# Refining a helical minibinder against ribosomal protein L7Ae

The target is ribosomal protein L7Ae from Eubacterium, or possibly one domain of it. Every structure here is a prediction, and every binding outcome is inferred from those models rather than measured.

Target sequence: MNSNISFLGIITKAGKVVSGDESVLDTIRSGKAKLVLVASDASDNTIKKYTDKCSYYKVDIKVVSTKEELGMLTGTSIRAVVAIVDENMANTLKSKIEKV

Starting design, an 89-residue minibinder: SKAERRRRRMIRQLKRALKYAKKLQGENLSKKVQENLKDLIAVIEFILKEDGDDDLLEDVKILTKNFAKQLAKAGKKKAAKKLARIVKD

Predicted structure:
Amino acid sequence: MNSNISFLGIITKAGKVVSGDESVLDTIRSGKAKLVLVASDASDNTIKKYTDKCSYYKVDIKVVSTKEELGMLTGTSIRAVVAIVDENMANTLKSKIEKV
Amino acid sequence: SKAERRRRRMIRQLKRALKYAKKLQGENLSKKVQENLKDLIAVIEFILKEDGDDDLLEDVKILTKNFAKQLAKAGKKKAAKKLARIVKD
Repeated sequence: MNSNISFLGIITKAGKVVSGDESVLDTIRSGKAKLVLVASDASDNTIKKYTDKCSYYKVDIKVVSTKEELGMLTGTSIRAVVAIVDENMANTLKSKIEKV
Repeated sequence: SKAERRRRRMIRQLKRALKYAKKLQGENLSKKVQENLKDLIAVIEFILKEDGDDDLLEDVKILTKNFAKQLAKAGKKKAAKKLARIVKD
């Protein structure tokens, strides 16, 4: 809501968002993921899964927003996890999240 | 109002950044930097056309500064300084 992630909608329009469980995992493992967002209302198991994976592969991760908002901003209905694959756009979004 | 003046200033900065970014397309840049430049141009054009809110305008200014850092790393330090100065707070 006031998490300042509305820029994710622009990133989606630029074609720099990957969503879907297996696609995000592949993106993390390959080093293409520059930032992972996990919905704050995702299950504890989901949050732990991606937190552990991002820690292992040294990928920045933020637990933010909701599944509804992430889905809306990425052109779907509900989405627990997304990855951003553009470094400049990921850094821009991180600066808004960390500013809160 | 003060909010309206700040918004108009950000729009002017982004219009100037867009003009300069289009000029940079003629530079000898790596394929990666050219792709990021094309993406930046598209994002600026989009936000100016869609009348985005002040927070989104600020986000696009930050994106422009981050691209300027990439330009500096690619050895285009004068271009990087000019672009960063255009969108400076």

The binder meets the target with its second and third helices. On helix 2, Val43 and Phe46 rest against target Ile10, with Phe46 also reaching Lys13, while Glu35 and Asp39 form salt bridges with target Lys16. On helix 3, Leu56, Asp59 and Leu63 cover target Phe7, and Asp59 pairs with Lys96. Further along, binder Asn66 and Gln70 hydrogen-bond to target Thr92 and Asn88, respectively.

Each variant is built on the current lead, the best design so far, and compared with it.

## 1. p.Val43Gly and p.Asp59Glu

On this prediction, p.Val43Gly with p.Asp59Glu would make binding much weaker. Val43 packs against target Ile10 in the lead, while Asp59 lies against Phe7 and pairs with Lys96. Glycine removes that packing surface and tends to destabilize helices, and glutamate extends the charge's reach. The variant cannot be placed reliably, and either substitution could be responsible. The starting design remains the lead.

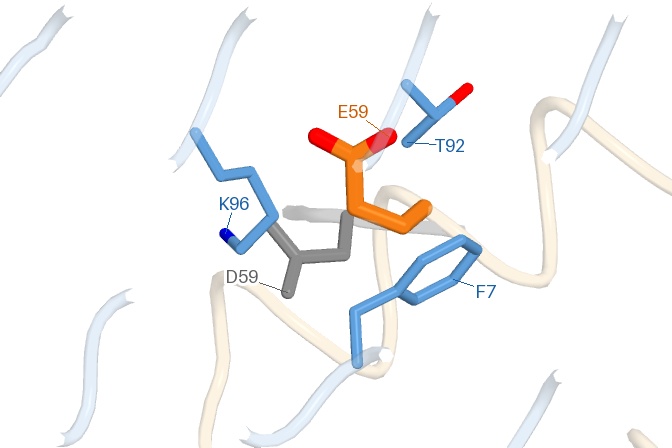
Binder p.Asp59Glu near target Phe7, Thr92 and Lys96, with the old side chain gray, the new one orange and target residues blue. The close-ups each come from a single predicted structure, whose polar contacts are dashed; some don't hold up in repeat predictions, and the text doesn't count them.

## 2. p.Phe46Ile

The predicted outcome of p.Phe46Ile is a large gain in binding. On helix 2, phenylalanine contacts target Ile10 and Lys13, whereas isoleucine keeps only Lys13. However, binder Val43 now reaches target Met89, and binder Glu50 forms a salt bridge with Lys13. Removing the bulky ring may let the whole helix settle more favorably. This variant becomes the lead.

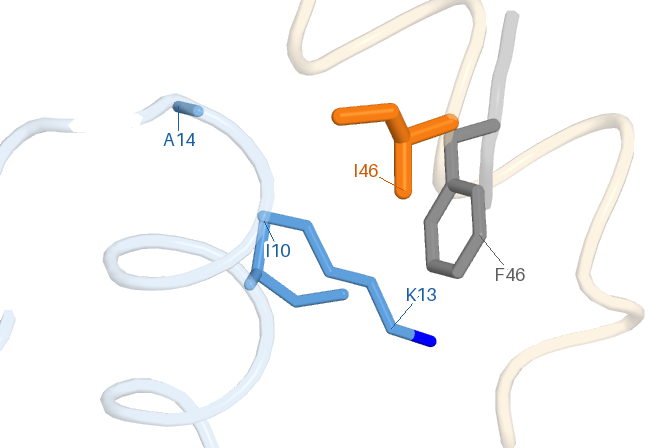
Binder p.Phe46Ile beside target Ile10, Lys13 and Ala14.

## 3. p.Glu50Gly and p.Phe67Ala

The variant with p.Glu50Gly and p.Phe67Ala behaves in the model as a severely compromised binder, with no dependable placement on the target. Glycine cannot maintain Glu50's salt bridge to target Lys13. Phe67, on helix 3, only grazes target Asn88, although its ring might support the binder's own fold. The two effects cannot be separated, and both substitutions are dropped.

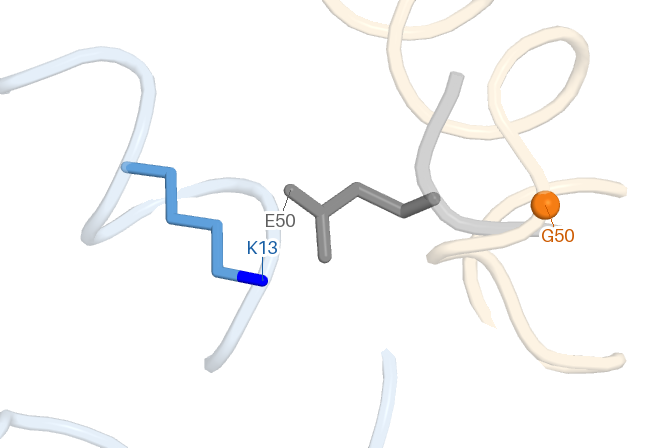
Binder p.Glu50Gly near target Lys13, with the variant overlaid on the earlier design's pose.

## 4. p.Gln70Tyr

On this prediction, p.Gln70Tyr would leave binding about the same. Glutamine on helix 3 hydrogen-bonds to target Asn88, while tyrosine merely brushes it. That bond therefore seems dispensable, perhaps because water can satisfy polar groups at the interface's edge. The lead keeps Gln70.

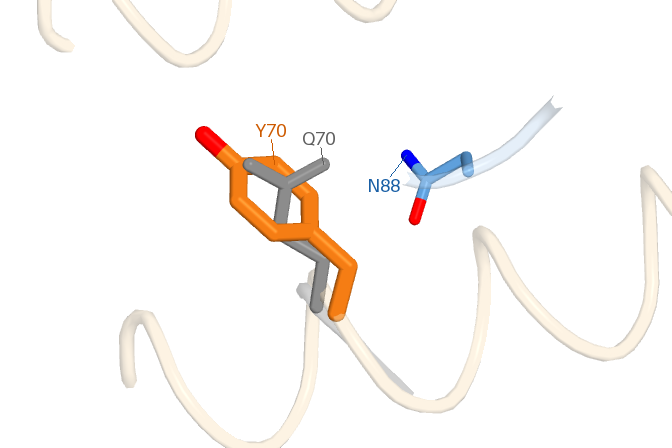
Binder p.Gln70Tyr next to target Asn88.

## 5. p.Glu50His

The computed outcome of p.Glu50His is a loss of binding. Glutamate both lies against target Lys13 and complements its positive charge. Histidine, mostly uncharged at neutral pH, makes no lasting target contact. As a lone substitution, this suggests that the salt bridge is useful, and Glu50 stays.

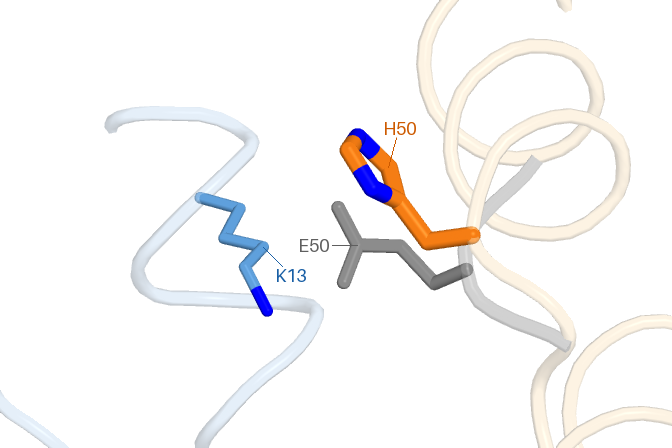
Binder p.Glu50His near target Lys13.

## 6. p.Val43Leu and p.Asp55Glu

The variant with p.Val43Leu and p.Asp55Glu is modelled as a much poorer binder, and its position on the target is uncertain. In the lead, Val43 fits against target Ile10 and Met89, while Asp55 on helix 3 has no persistent target partner. The longer leucine may crowd the interface, but this pairing does not isolate it. The lead is unchanged.

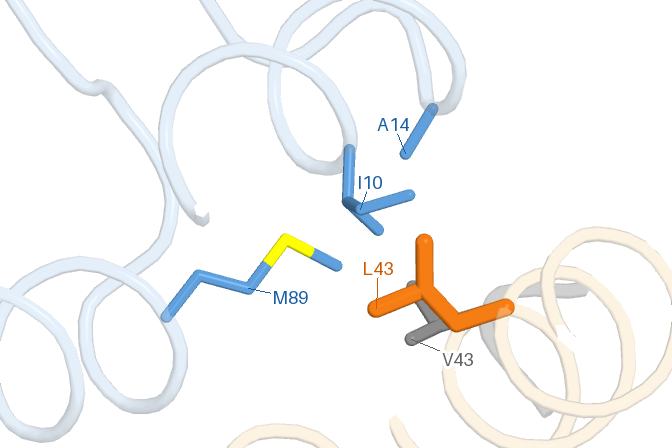
Binder p.Val43Leu among target Ile10, Ala14 and Met89.

## 7. p.Asp39Asn

On this prediction, p.Asp39Asn would make binding stronger. Aspartate on helix 2 pairs with target Lys16 but also sits near the negatively charged target Asp86. Neutral asparagine gives up the salt bridge, hydrogen-bonds to Asp86 and packs against Met89. Binder Ile46 also gains contact with target Ala14. Turning repulsion into a hydrogen bond apparently outweighs the lost charge pair, and Asn39 joins the lead.

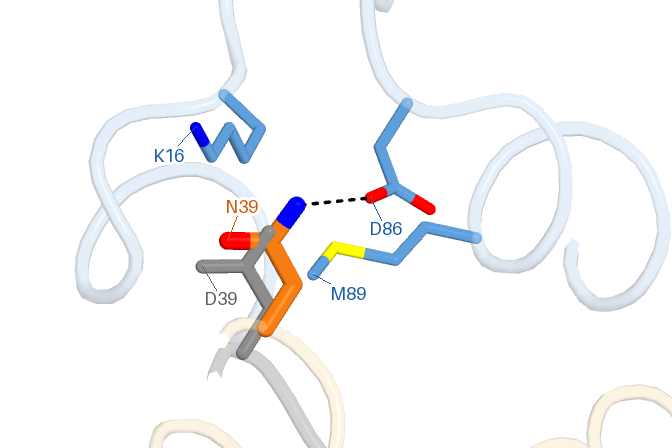
Binder p.Asp39Asn with target Lys16, Asp86 and Met89.

## 8. p.Leu63Ile

The predicted outcome of p.Leu63Ile is a large loss of binding. Leucine on helix 3 contacts target Asn88, Met89 and Thr92. Isoleucine exchanges Asn88 for Phe7, and binder Asn66 loses its hydrogen bond to Thr92. The two side chains are isomers, so shape presumably matters here, though the contacts hardly explain so large a drop. Leu63 stays.

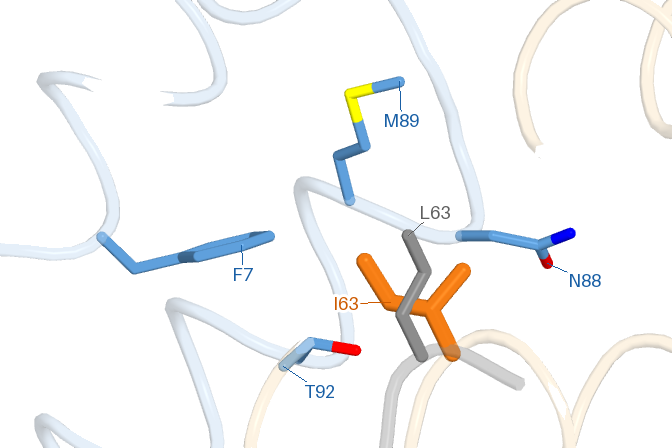
Binder p.Leu63Ile among target Phe7, Asn88, Met89 and Thr92.

## 9. p.Ile46Val and p.Ile62Asn

The variant with p.Ile46Val and p.Ile62Asn behaves in the model as a weaker binder. Valine keeps target Ile10 and Lys13 but misses Ala14, and Asn62 on helix 3 loses isoleucine's contact with target Thr92. Binder Val43 also leaves Ile10, while binder Leu63 and Asn66 lose their packing and hydrogen bond, respectively, with Thr92. Shortening both side chains may loosen the interface. Neither substitution is kept.

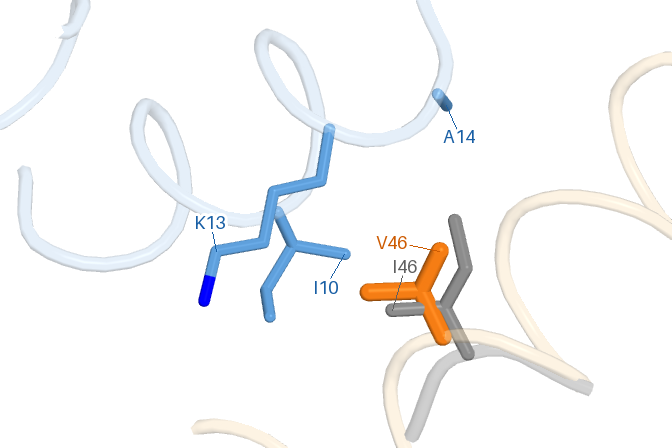
Binder p.Ile46Val beside target Ile10, Lys13 and Ala14.

## 10. p.Ile62Gln

On this prediction, p.Ile62Gln would make no appreciable difference to binding. Glutamine packs against target Thr92 as isoleucine does, although binder Asn39 loses contact with target Met89. Position 62 evidently tolerates a polar group, and reaching Thr92 may matter more than being hydrophobic. The lead retains Ile62.

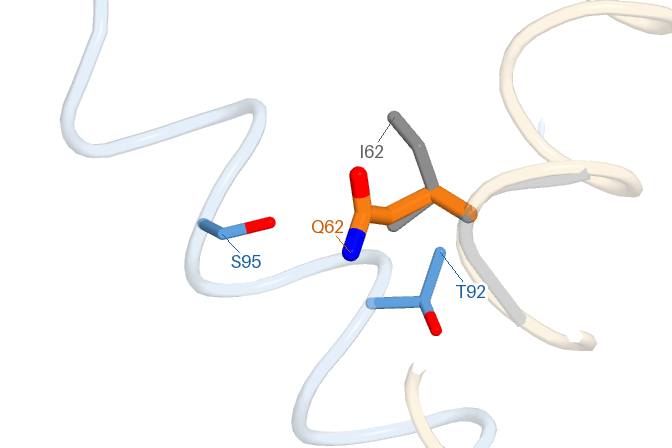
Binder p.Ile62Gln near target Thr92 and Ser95.

## 11. p.Asp55Glu and p.Leu63Val

The computed outcome of p.Asp55Glu with p.Leu63Val is a gain in binding. Glu55 just reaches target Lys96, which aspartate did not steadily contact. Val63 keeps leucine's partners, adds target Phe7 and hydrogen-bonds through its backbone to Thr92. Binder Asn39 shifts its packing from target Met89 to Lys16, and binder Asn66 gains Asn88, while Val43 and Leu56 release target Ile10 and Ser6, respectively.

A smaller residue at 63 may let helix 3 sit closer, but neither substitution can be credited alone. Both enter the lead. Because Glu55 is tolerated here, Leu43 becomes the likelier cause of the loss in variant 6.

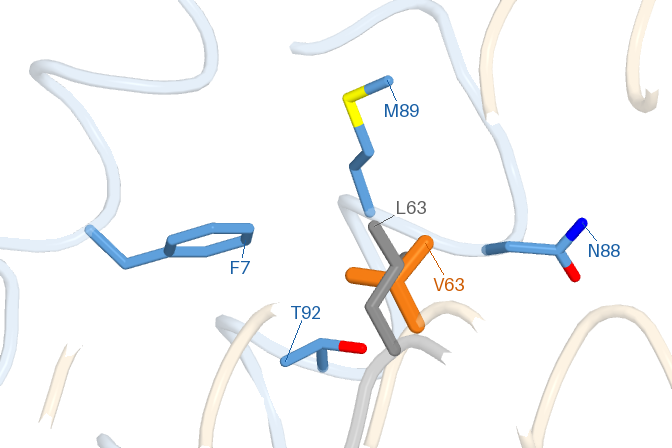
Binder p.Leu63Val among target Phe7, Asn88, Met89 and Thr92.

## 12. p.Ile47Leu and p.Val60Ile

The variant with p.Ile47Leu and p.Val60Ile is modelled as a greatly weakened binder. On helix 2, leucine loses isoleucine's contact with target Ile10. On helix 3, Ile60 packs against target Phe7, which valine only skims. Lost packing or new crowding could explain the result, so even conservative substitutions can be costly. The lead takes neither.

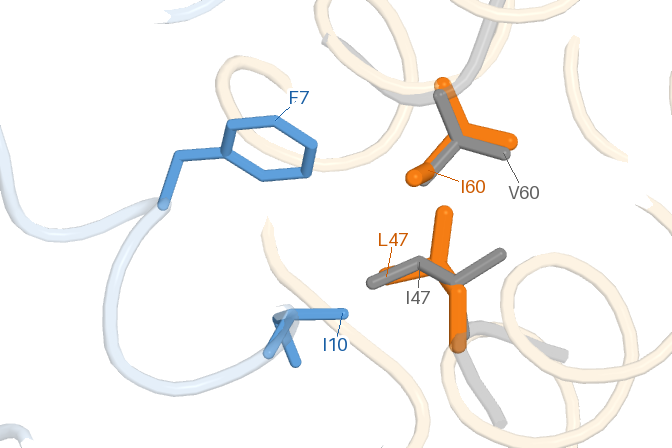
Binder p.Val60Ile and p.Ile47Leu near target Phe7 and Ile10.

## 13. p.Asp59Leu

On this prediction, p.Asp59Leu would make binding weaker. Leucine on helix 3 preserves contact with target Phe7 and adds Thr92, but gives up the packing and salt bridge with Lys96. The added hydrophobic surface apparently cannot replace a well-placed charge, so Asp59 stays.

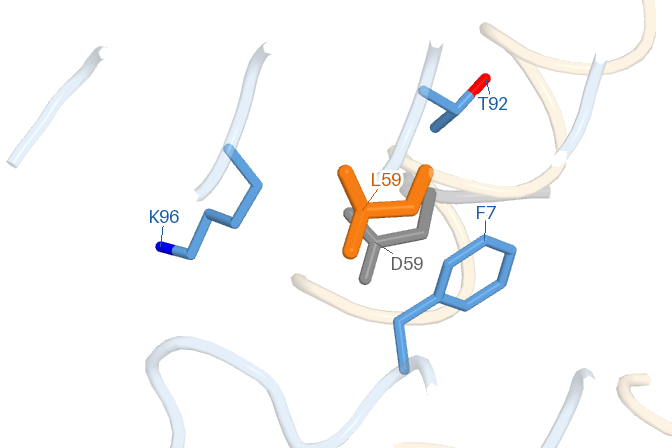
Binder p.Asp59Leu with target Phe7, Thr92 and Lys96.

## 14. p.Asn39Ala and p.Ile47Trp

The predicted outcome of p.Asn39Ala with p.Ile47Trp is a steep loss of binding. In the lead, Asn39 hydrogen-bonds to target Lys16 and Asp86, whereas alanine makes only glancing contact. Trp47 still meets target Ile10, and binder Val43 and Leu56 gain packing elsewhere. The missing hydrogen bonds are a plausible cause, but tryptophan's bulk may contribute. Both substitutions are discarded.

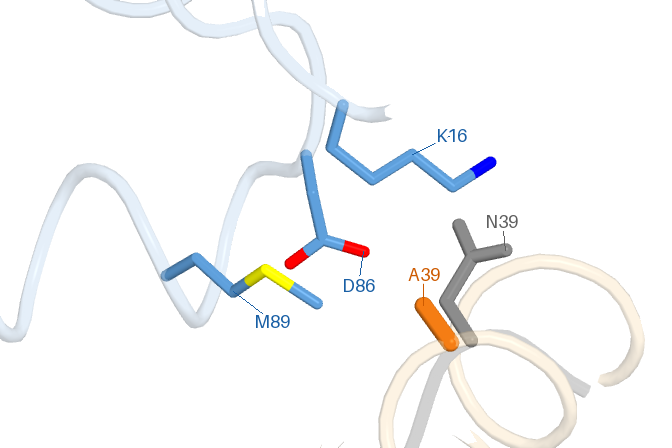
Binder p.Asn39Ala near target Lys16, Asp86 and Met89.

## 15. p.Asn36Ser and p.Ala42Lys

The variant with p.Asn36Ser and p.Ala42Lys, both on helix 2, behaves in the model as an improved binder. Ser36 lightly touches target Asp86 and Asn88, as asparagine did, but no longer Glu87. Where alanine had no steady partner, Lys42 packs against target Ala14 and hydrogen-bonds to its backbone. Lysine's reach offers an explanation, although it is not tested alone. Both substitutions are carried forward.

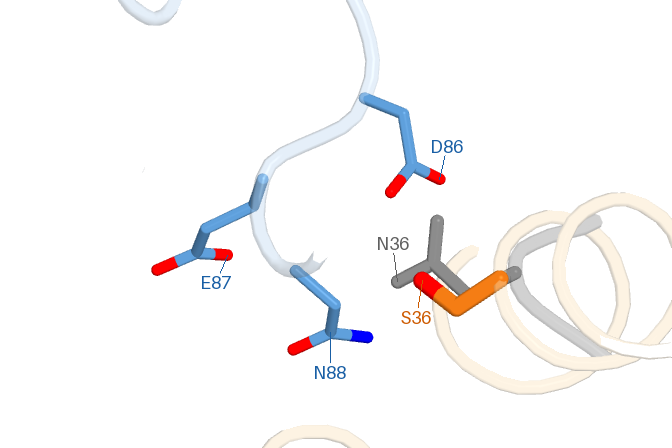
Binder p.Asn36Ser near target Asp86, Glu87 and Asn88.

## 16. p.Val63Asn

On this prediction, p.Val63Asn would leave binding essentially unchanged. Asparagine keeps valine's contacts with target Phe7 and Thr92, and trades packing on Asn88 and Met89 for a hydrogen bond to the Asn88 backbone. Binder Val43 regains target Ile10, but binder Asn39 loses its bond to Lys16, and Ile47 and Leu56 lose some packing. Compactness may count for more than hydrophobicity at position 63. The lead keeps valine.

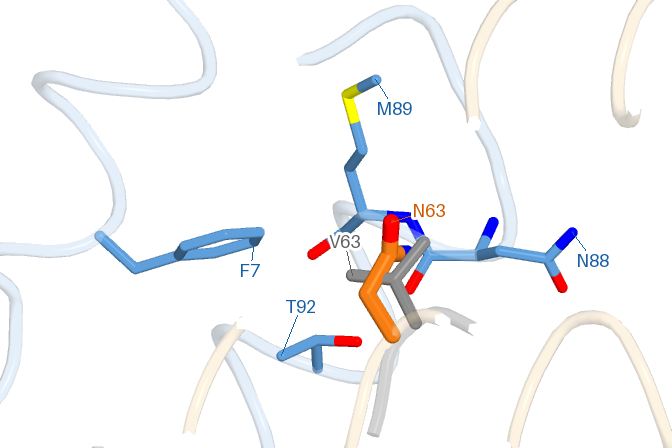
Binder p.Val63Asn among target Phe7, Asn88, Met89 and Thr92.

## 17. p.Val43Glu

The computed outcome of p.Val43Glu is a large loss of binding, with no reliable bound arrangement. Valine sits against target Phe7 and Met89, a nonpolar setting where a larger, charged side chain would probably be costly. Together with the glycine and leucine variants, this suggests a need for modest hydrophobic bulk. Val43 stays.

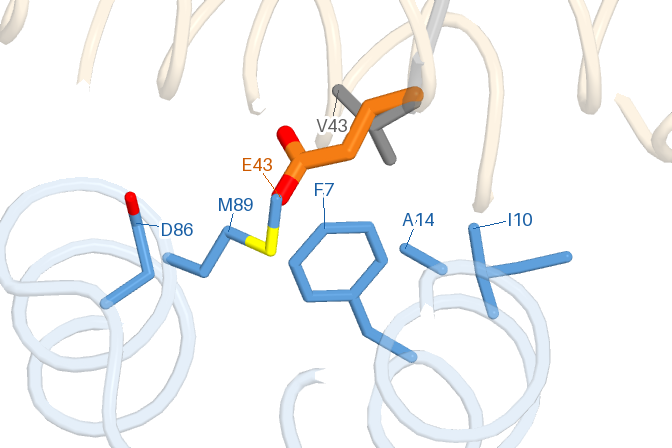
Binder p.Val43Glu amid target Phe7, Ile10, Ala14, Asp86 and Met89, with the variant overlaid on the earlier design's pose.

## The final design and what the target favors

The best design is variant 15, which carries p.Asn36Ser, p.Asp39Asn, p.Ala42Lys, p.Phe46Ile, p.Asp55Glu and p.Leu63Val. It is predicted to bind much more strongly than the starting design, and its interface is modelled with confidence.

Final sequence: SKAERRRRRMIRQLKRALKYAKKLQGENLSKKVQESLKNLIKVIEIILKEDGDDELLEDVKIVTKNFAKQLAKAGKKKAAKKLARIVKD

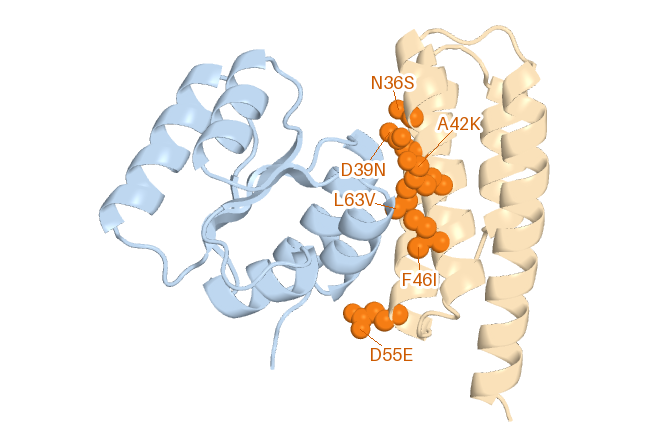
The final complex, with the target pale blue, the binder pale orange and side chains that differ from the start as orange spheres.

The predictions favor aliphatic side chains over the target's nonpolar patch of Phe7, Ile10, Ala14 and Met89. Binder Val43, Ile46, Ile47, Leu56 and Val63 cover it. Position 46 prefers isoleucine to an aromatic ring, and position 63 accepts compact valine or asparagine.

Around this patch, the models favor acidic residues facing the target's lysines: binder Glu50 for Lys13 and Asp59 for Lys96. The final model also pairs binder Glu55 with Lys96, Glu35 with Lys16 and Lys32 with Glu87, though their separate contributions are untested. Between target Lys16 and Asp86, neutral Asn39 can hydrogen-bond to both. Binder Lys42 and Asn66 add bonds to the target's Ala14 backbone and Thr92, respectively, while positions 62 and 70 appear more forgiving.

The predictions argue against a negative charge at binder position 39 or 43, isoleucine at 63, and giving up the salt bridges at 50 and 59.